# Designing a minibinder for CheX

The target is the bacterial chemotaxis protein CheX.

Target sequence: MGLNGNIHERELRAFIEATVHFFGHTTGTPPNIGTPFLRDSEEEFYTYTGVIGISGERRGCVYFSAEPEMLREILRAEGEPDLSHDALCDLVGEIANTISGNVRRELGNRFMIAVPVVLEGKPERLRLPEQVRAYVIPVEWRGHRSLLIIALE

Starting binder sequence: SLSVTIILELYAVLVVIPGEDGIKIFYEIMAEAKKAGSEEEAKEAARKTLDEQLAARDLDPDDKAEAKREVEIILSE

Here is the predicted structure of the unmutated complex.
């Protein structure tokens, strides 16, 4: 299946590999990566979303959105006793930051990454700039769901 | 305060401004919008702050125009 949009296949692979590496390294259990697809309408965000701005040779955003139970289970796998709302927010931001940082290391200094923004709540929709197309990568880990969304120009 | 939807959309359109200016503008908007007592007041604070920040910064005129256009679409939803 060929990619259609703004993202290169090499970049998409880098994001997938960074995600697999994060979960495997951090928790000991790799995730199941669903088939990436071009965003065509509305996808449902989960309760917690970490967002990272990308600039430099590529510009846009990377979103990691996850169910609360996924984040709690990751914290449990790390041996973290604090499972509060604030801890989940900190974690989802850290996940987005770590995945993007690993991609930056692999692809070189073509990416500049910003400090993550963390949001709680499901947005009703996400409007993107006209020239931006987003790819959605479903990520399932230990039966919990998340999405990695890559919206680059 | 601004809704989660609006915050995400503002971030997305501002972060593409080259350098660090977009992110800085975003955080200034959030800081001013937090002071507002209603969503409509927060939107007005966002519009005012965007205009002030764009005027104060040495940015490409096309980037300024794009940011102003996209932000108004978002805030008019």
């Amino acid at each position: 299946m060929g990619l259609n949009g703004n993202i290169h296949e090499r970049e998409l692979r880098a994001f997938i590999e960074a995600t697999v590496h994060f979960f495997g390294h951090t928790t000991g259990t790799p995730p199941n990566i669903g088939t990436p697809f071009l965003r065509d309408s509305e996808e449902e965000f989960y309760t917690y979303t970490g967002v990272i701005g990308i600039s430099g040779e590529r510009r846009g955003c990377v979103y990691f959105s996850a169910e609360p139970e996924m984040l709690r289970e990751i914290l449990r796998a790390e041996g973290e006793p604090d499972l509060s709302h604030d801890a989940l927010c900190d974690l989802v931001g850290e996940i987005a930051n770590t995945i993007s940082g690993n991609v930056r290391r692999e692809l070189g200094n073509r990416f500049m990454i910003a400090v993550p923004v963390v949001l709680e709540g499901k947005p009703e929709r996400l409007r993107l700039p006209e020239q931006v197309r987003a790819y959605v990568i479903p990520v399932e880990w230990r039966g919990h769901r998340s999405l990695l969304i890559i919206a680059l120009e | 305060s601004l809704s989660v939807t609006i915050i995400l959309e503002l971030y997305a359109v501002l972060v593409v401004i080259p350098g660090e200016d977009g992110i800085k503008i975003f955080y200034e908007i959030m800081a001013e919008a937090k002071k507002a007592g209603s969503e409509e007041e927060a939107k007005e604070a966002a519009r005012k702050t965007l205009d002030e920040q764009l005027a104060a910064r040495d940015l490409d005129p096309d980037d300024k125009a794009e940011a102003k256009r996209e932000v108004e679409i978002i805030l008019s939803e």

All structures and binding changes described here are computational predictions, not experimental observations.

## Step 1: L8F and P18L

The predicted effect of L8F and P18L on binding is strongly positive. The starting binder has no reliable docked position, whereas this variant settles on CheX. Its Phe8, in helix 1, lies against target Phe45, Thr49, Tyr63, Leu119, Pro123 and Leu126, while its Leu18 only grazes target Arg59. Burying the ring or replacing a proline at the helix end could each help, and the two are not separated here. The variant becomes the reference, the design on which further mutations are made.

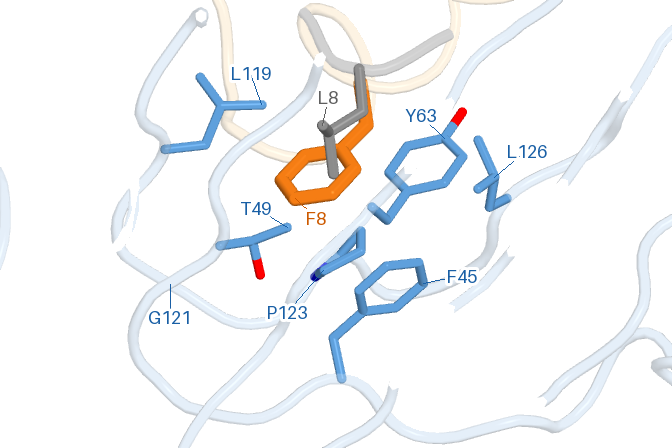
L8F beside target Phe45, Tyr63, Leu119, Pro123 and Leu126, with the old side chain gray, the new one orange and target residues blue. Here and below, any dashes link polar atoms that lie close in one sampled model; the text counts only contacts that most of the models share.

## Step 2: I73Y

Carrying I73Y, the modelled complex appears about as stable as the reference. In binder helix 4, Ile73 only brushes target Arg127. Tyrosine rests against that arginine, and binder Glu70 gains a salt bridge to it, but these additions bring no evident benefit. The reference is unchanged.

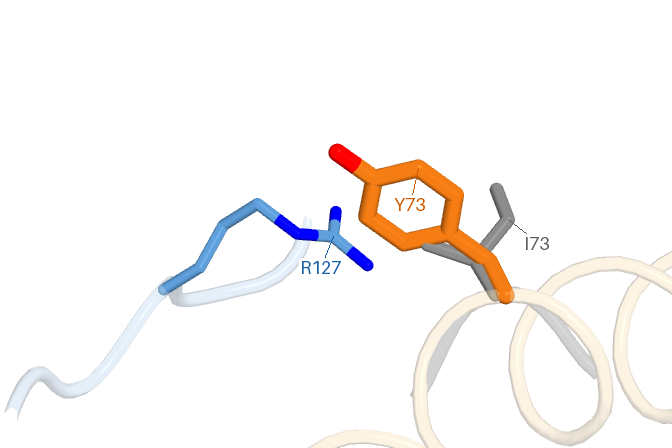
I73Y next to target Arg127.

## Step 3: F26M and E66L

For the F26M and E66L variant, the interface is predicted to bind better. In binder helix 2, Met26 gives up the contact Phe26 makes with target Val117, and binder Met30 takes it over. In helix 4, Leu66 loses the faint contact of Glu66 with target Gln131. Binder Tyr11 also loses its packing and hydrogen bond with target Gly53. Neither new side chain touches CheX consistently, so the gain may be indirect. Both mutations are carried forward.

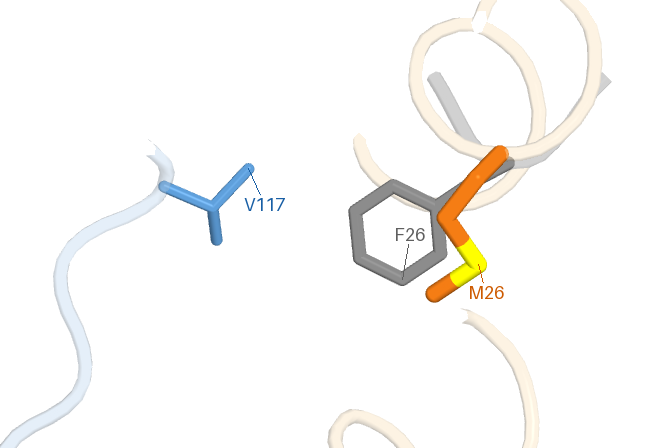
F26M near target Val117.

## Step 4: M26F

When M26F is introduced into the reference, predicted binding is weakened. Binder Phe26 reclaims target Val117 from binder Met30, and binder Tyr11 recovers both interactions with target Gly53. Since Leu66 stays in the binder, this reversal isolates methionine as the better residue at position 26. Its flexibility may let helix 2 sit more comfortably. Met26 stays.

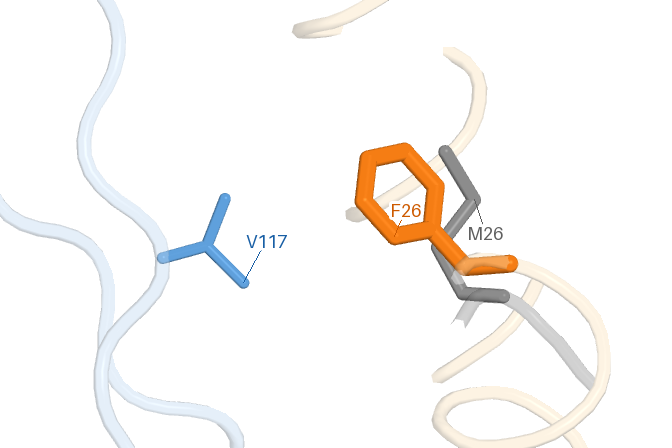
M26F near target Val117.

## Step 5: V15A and E77Q

Should the binder carry V15A and E77Q, its affinity is expected to fall. Ala15 in helix 1 keeps the valine's contact with target Gly60, but binder Val16 leaves target Pro129 and Gln131. At the binder's C-terminus, neutral Gln77 trades the glutamate's salt bridges with target Arg125 and Arg127 for a hydrogen bond to Arg125. New hydrogen bonds to target Tyr63 and Gly53 do not compensate. Lost bulk or lost charge could be responsible, and neither mutation is kept.

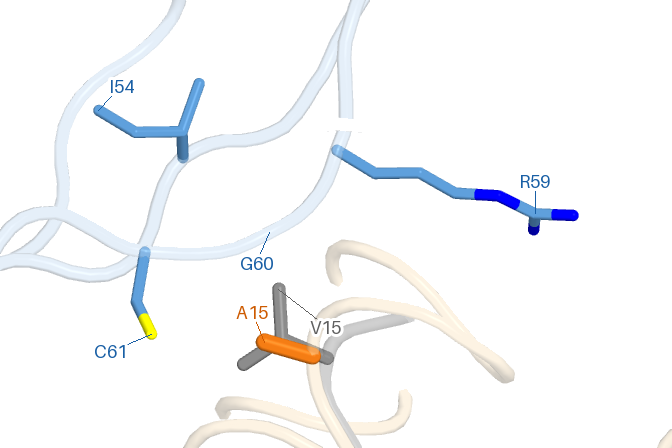
V15A among target Ile54, Arg59, Gly60 and Cys61.

## Step 6: G19K and E77R

G19K with E77R probably makes a much worse binder, and the model can no longer place it reliably. In the reference, the binder's loop residue Gly19 skims target Ser55 and Arg59, while its Glu77 pairs with target Arg125 and Arg127. Both mutations put positive charge near arginines, so repulsion is plausible, as is strain in a loop deprived of glycine. Both are discarded.

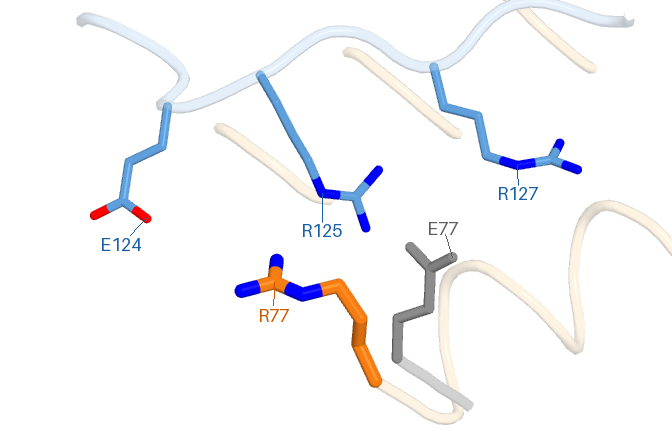
E77R with target Glu124, Arg125 and Arg127.

## Step 7: A12F and L18D

The computed effect of A12F and L18D on binding is strongly negative. In binder helix 1, Ala12 has only light contacts, whereas Phe12 presses against target Gly60, Cys61, Leu128, Pro129 and Val132. Nearby, binder Phe8 loses target Leu126, binder Val13 loses Pro129, and binder Val15 shifts from Gly60 to Gly53 and Cys61. The ring may be wedging the helix out of position. Binder Asp18 grazes target Arg59 just as leucine does, but could also contribute by weakening the helix. The reference stands.

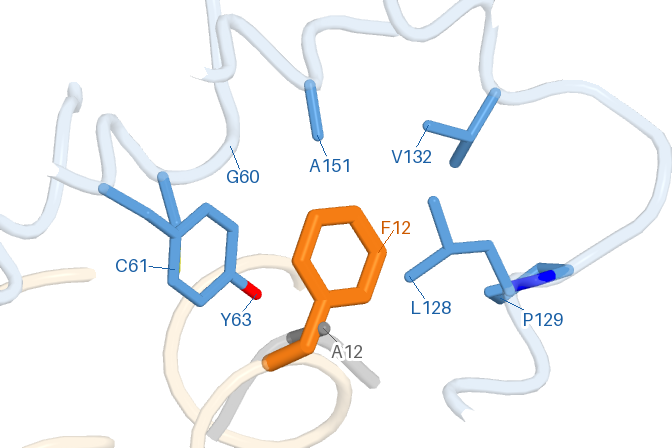
A12F among target Gly60, Cys61, Leu128, Pro129 and Val132.

## Step 8: F8L and Y11K

Carrying F8L and Y11K, the predicted complex appears far less stable than the reference, with no dependable binding orientation. Leucine shrinks the side chain that fills the patch around target Tyr63 and Leu119. Lysine replaces binder Tyr11, which covers target Val51, Cys61 and Val117, and a charge would be costly to bury on that nonpolar surface. This step alone cannot divide the loss between them, and the pair is dropped.

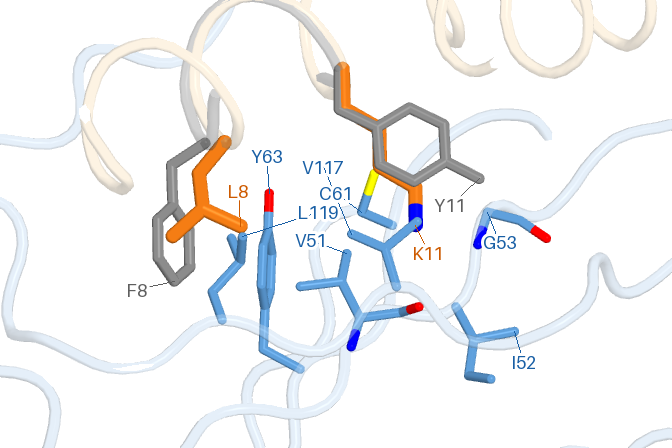
F8L and Y11K, superimposed on the reference's pose, with target Val51, Cys61, Tyr63, Val117 and Leu119.

## Step 9: I17V and E70S

For the I17V and E70S variant, the interface is predicted to bind much as before. Binder residue 17 hydrogen-bonds to target Arg59 through its backbone, which valine does equally well. Binder residue 70 makes no lasting contact as glutamate or serine. Binder Glu9 gains a salt bridge to target Arg127 and binder Tyr11 meets target Gly53, without a net advantage. Neither mutation is adopted.

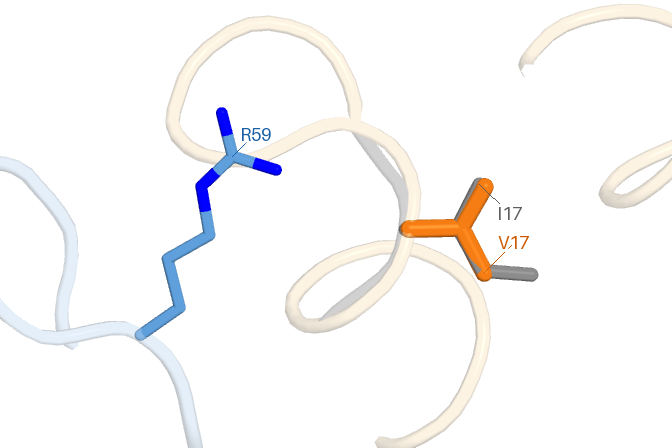
I17V beside target Arg59.

## Step 10: F8L

When F8L alone is introduced into the reference, predicted binding is improved. Binder Leu8 keeps target Tyr63, Leu119 and Pro123 but lets go of Phe45, Thr49 and Leu126, while binder Tyr11 gains contact with target Gly53. The smaller side chain may let helix 1 seat more closely. This points to Y11K as the damaging mutation in step 8, and suggests that P18L matters in step 1, although the binder has changed since then. The variant becomes the reference.

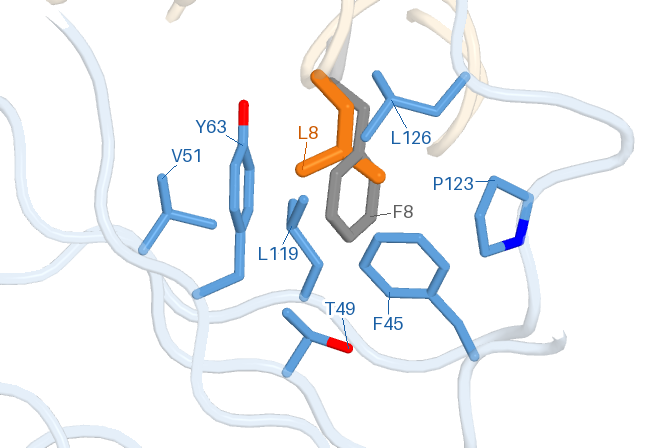
F8L among target Phe45, Thr49, Tyr63, Leu119, Pro123 and Leu126.

## Step 11: I7L and I23L

Should the binder carry I7L and I23L, its predicted affinity drops sharply. Leu7 in helix 1 still meets target Leu119, and Leu23 in helix 2 still meets target Gly53 and Ala114, just as the isoleucines do. The contacts do not explain the loss. Both isoleucines stay.

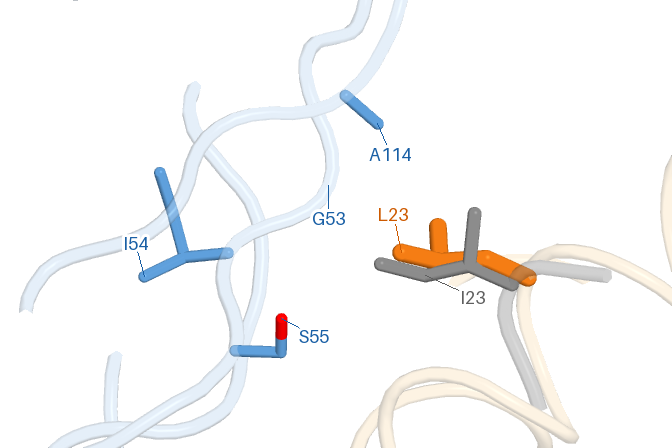
I23L near target Gly53, Ile54, Ser55 and Ala114.

## Step 12: T5I and Y11S

T5I with Y11S is expected to give a far poorer binder, for which no convincing docked structure emerges. In the reference, binder Thr5 rests on target Pro123 and Arg125 and hydrogen-bonds to the backbone of Glu124. Isoleucine has no hydroxyl to offer there. Serine at binder position 11 is too small to cover target Val51, Gly53, Cys61 and Val117. The result echoes step 8, though either mutation could contribute, and neither is retained.

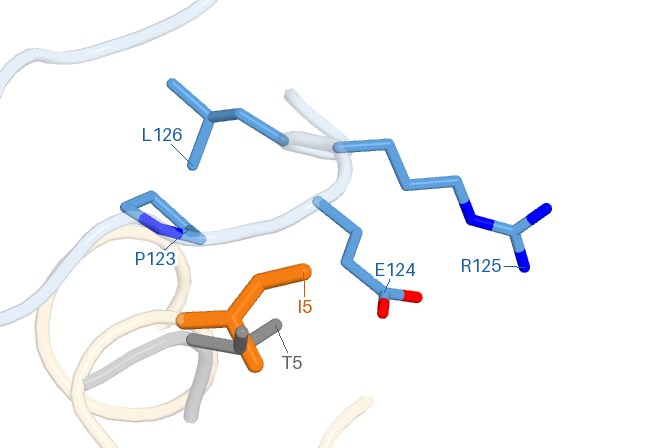
T5I beside target Pro123, Glu124, Arg125 and Leu126.

## Step 13: R69E

The predicted effect of R69E on binding is neutral. Position 69 in binder helix 4 has no persistent contact with CheX as either residue, which probably explains why a charge reversal is tolerated. The reference keeps Arg69.

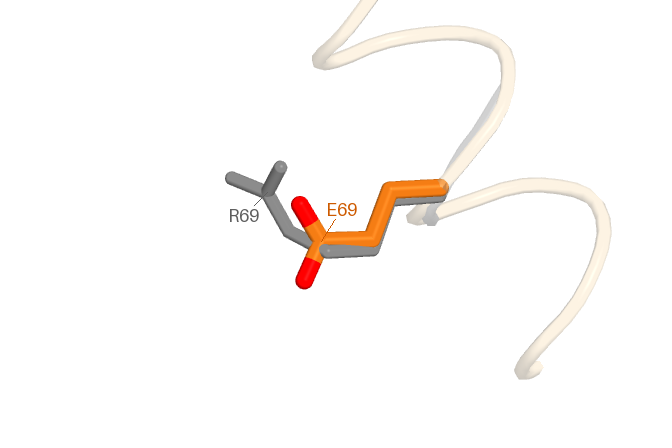
R69E, with no target residue close enough to be drawn.

## Step 14: V4A

Carrying V4A, the modelled complex appears less stable than the reference. Near the start of binder helix 1, Val4 spans target Leu119, Gly121 and Pro123, while alanine reaches only Leu119. Binder Thr5 also loses its contact with target Arg125, and binder Glu9 its salt bridge to that residue. Valine's branches seem to hold this end of the helix in place, and Val4 stays.

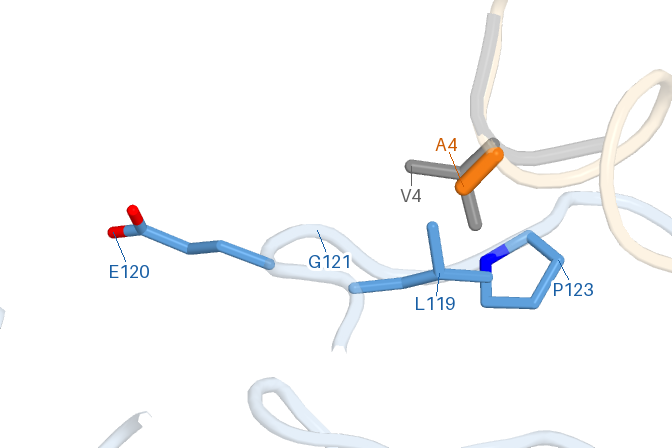
V4A near target Leu119, Gly121 and Pro123.

## Step 15: V4S

For the V4S variant, the interface is predicted to bind worse. Like alanine, binder Ser4 retains only target Leu119. Binder Thr5 slips off target Pro123, and a new contact between binder Leu8 and target Phe45 does not make up for it. Both small replacements suggest a need for nonpolar bulk here. The reference is unchanged.

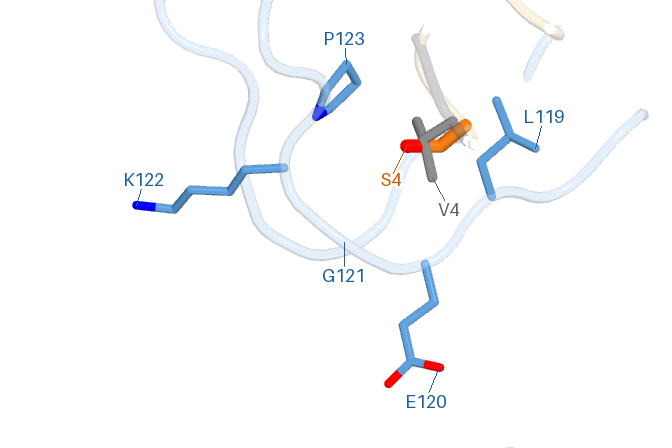
V4S near target Leu119, Gly121 and Pro123.

## Step 16: E9A and E77K

When E9A and E77K are introduced into the reference, computed binding is greatly weakened. Binder Glu9, in helix 1, forms a salt bridge with target Arg125, lies against Leu126 and Arg127, and hydrogen-bonds to the Arg127 backbone. Alanine leaves only glancing contacts. Binder Glu77 only brushes the two arginines in this reference, and Lys77 brings positive charge near Arg127. Binder Thr5 also loses target Arg125, and binder Val16 loses Pro129, despite some gains at binder positions 5 and 8. Poorer charge matching is a likely cause, but neither mutation is isolated. Both are dropped.

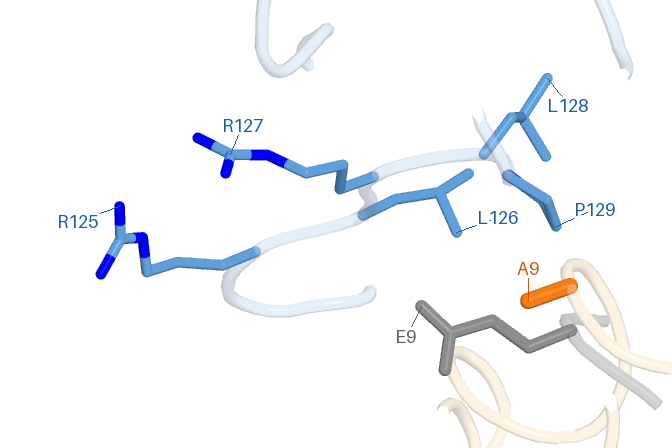
E9A along target Arg125, Leu126, Arg127, Leu128 and Pro129.

## Step 17: Y27R

Should the binder carry Y27R, its affinity is expected to hold about steady. Tyr27 in helix 2 lies on target Val115 and Val117 and hydrogen-bonds to the Val115 backbone, whereas arginine makes no lasting contact. Those interactions appear dispensable, but the reference keeps Tyr27.

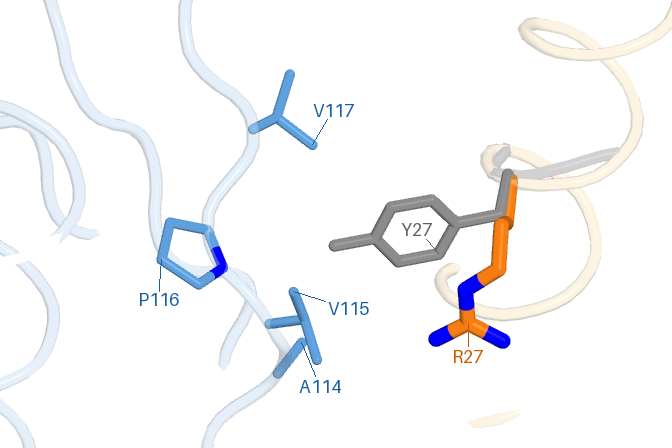
Y27R beside target Ala114, Val115, Pro116 and Val117.

## Step 18: V4Y and L8Y

V4Y with L8Y probably gives a much weaker binder. Binder Tyr4 exchanges target Pro123 for Glu120, hydrogen-bonding to its backbone. Binder Tyr8 extends to target Phe45, Thr49 and Leu126 and hydrogen-bonds to Thr49. However, binder Thr5 loses target Pro123, and binder Glu9 loses both Leu126 and its Arg125 salt bridge. The rings may prop helix 1 away from this target loop. Neither is kept.

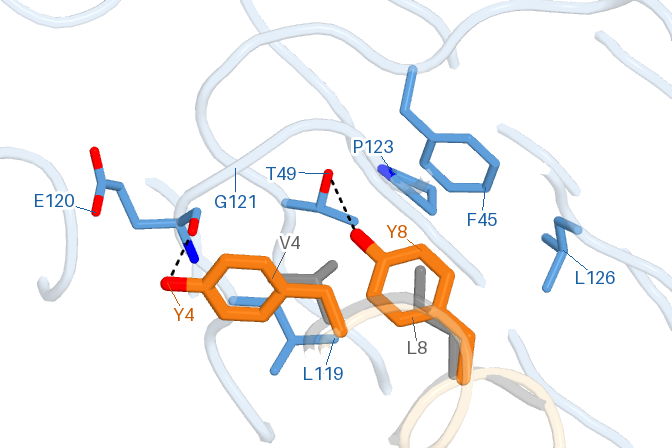
V4Y and L8Y with target Phe45, Thr49, Leu119, Glu120, Pro123 and Leu126.

## Step 19: L8Y and V16Y

The predicted effect of L8Y and V16Y on binding is negative. Binder Tyr8 makes the same contacts as in step 18. Binder Tyr16 keeps its backbone bond to target Arg59 and its contact with Pro129, leaves Gln131, reaches Gly60, Val132 and Glu153, and hydrogen-bonds to the Ala151 backbone. Meanwhile, binder Val4 and Thr5 lose target Pro123, and binder Glu9 no longer lies against target Arg127. Extra bulk again seems to unseat the helix, though the two tyrosines' roles are not separated. The reference stands.

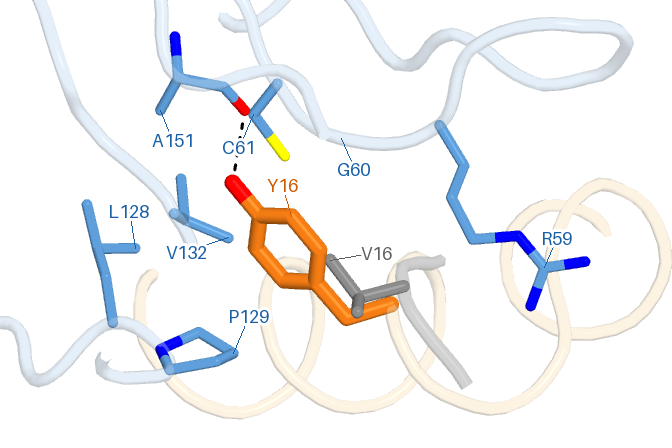
V16Y among target Arg59, Gly60, Pro129, Val132 and Ala151.

## The final design

The best design is the one from step 10, which differs from the start by P18L, F26M and E66L. It has a confidently modelled interface and is predicted to bind far better than the starting binder.

Final binder sequence: SLSVTIILELYAVLVVILGEDGIKIMYEIMAEAKKAGSEEEAKEAARKTLDEQLAARDLDPDDKALAKREVEIILSE

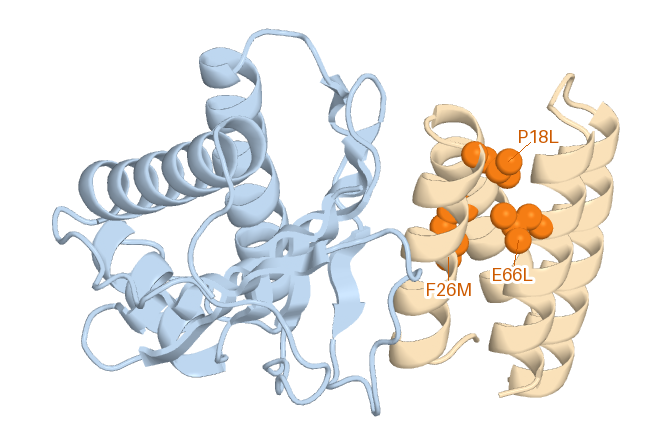
The final complex, with CheX pale blue, the binder pale orange and side chains that differ from the start as orange spheres.

## What CheX wants from a binder

The predictions favor a closely seated helix 1 with medium-sized nonpolar side chains around target Tyr63, Leu119 and Pro123. At binder position 4, valine does better than alanine or serine, and at position 8, leucine does better than phenylalanine. Binder Tyr11 appears to supply the aromatic cover for target Val51, Gly53, Cys61 and Val117.

They also favor polar partners for the target loop from Glu124 to Arg127, namely a hydroxyl at binder position 5 and an acid at position 9, along with an acid at position 77. This evidence comes from paired mutations, as does the support for keeping binder Ile7, Ala12, Val15, Val16, Leu18, Gly19 and Ile23. Binder Met26 is preferred to phenylalanine despite making no steady contact, while positions 17, 27, 69, 70 and 73 tolerate the substitutions tried.

The changes to avoid, by these predictions, are positive charge near the target's arginines, small or charged replacements for binder Tyr11, and extra aromatic rings along helix 1, which add contacts of their own but tend to cost their neighbors' contacts.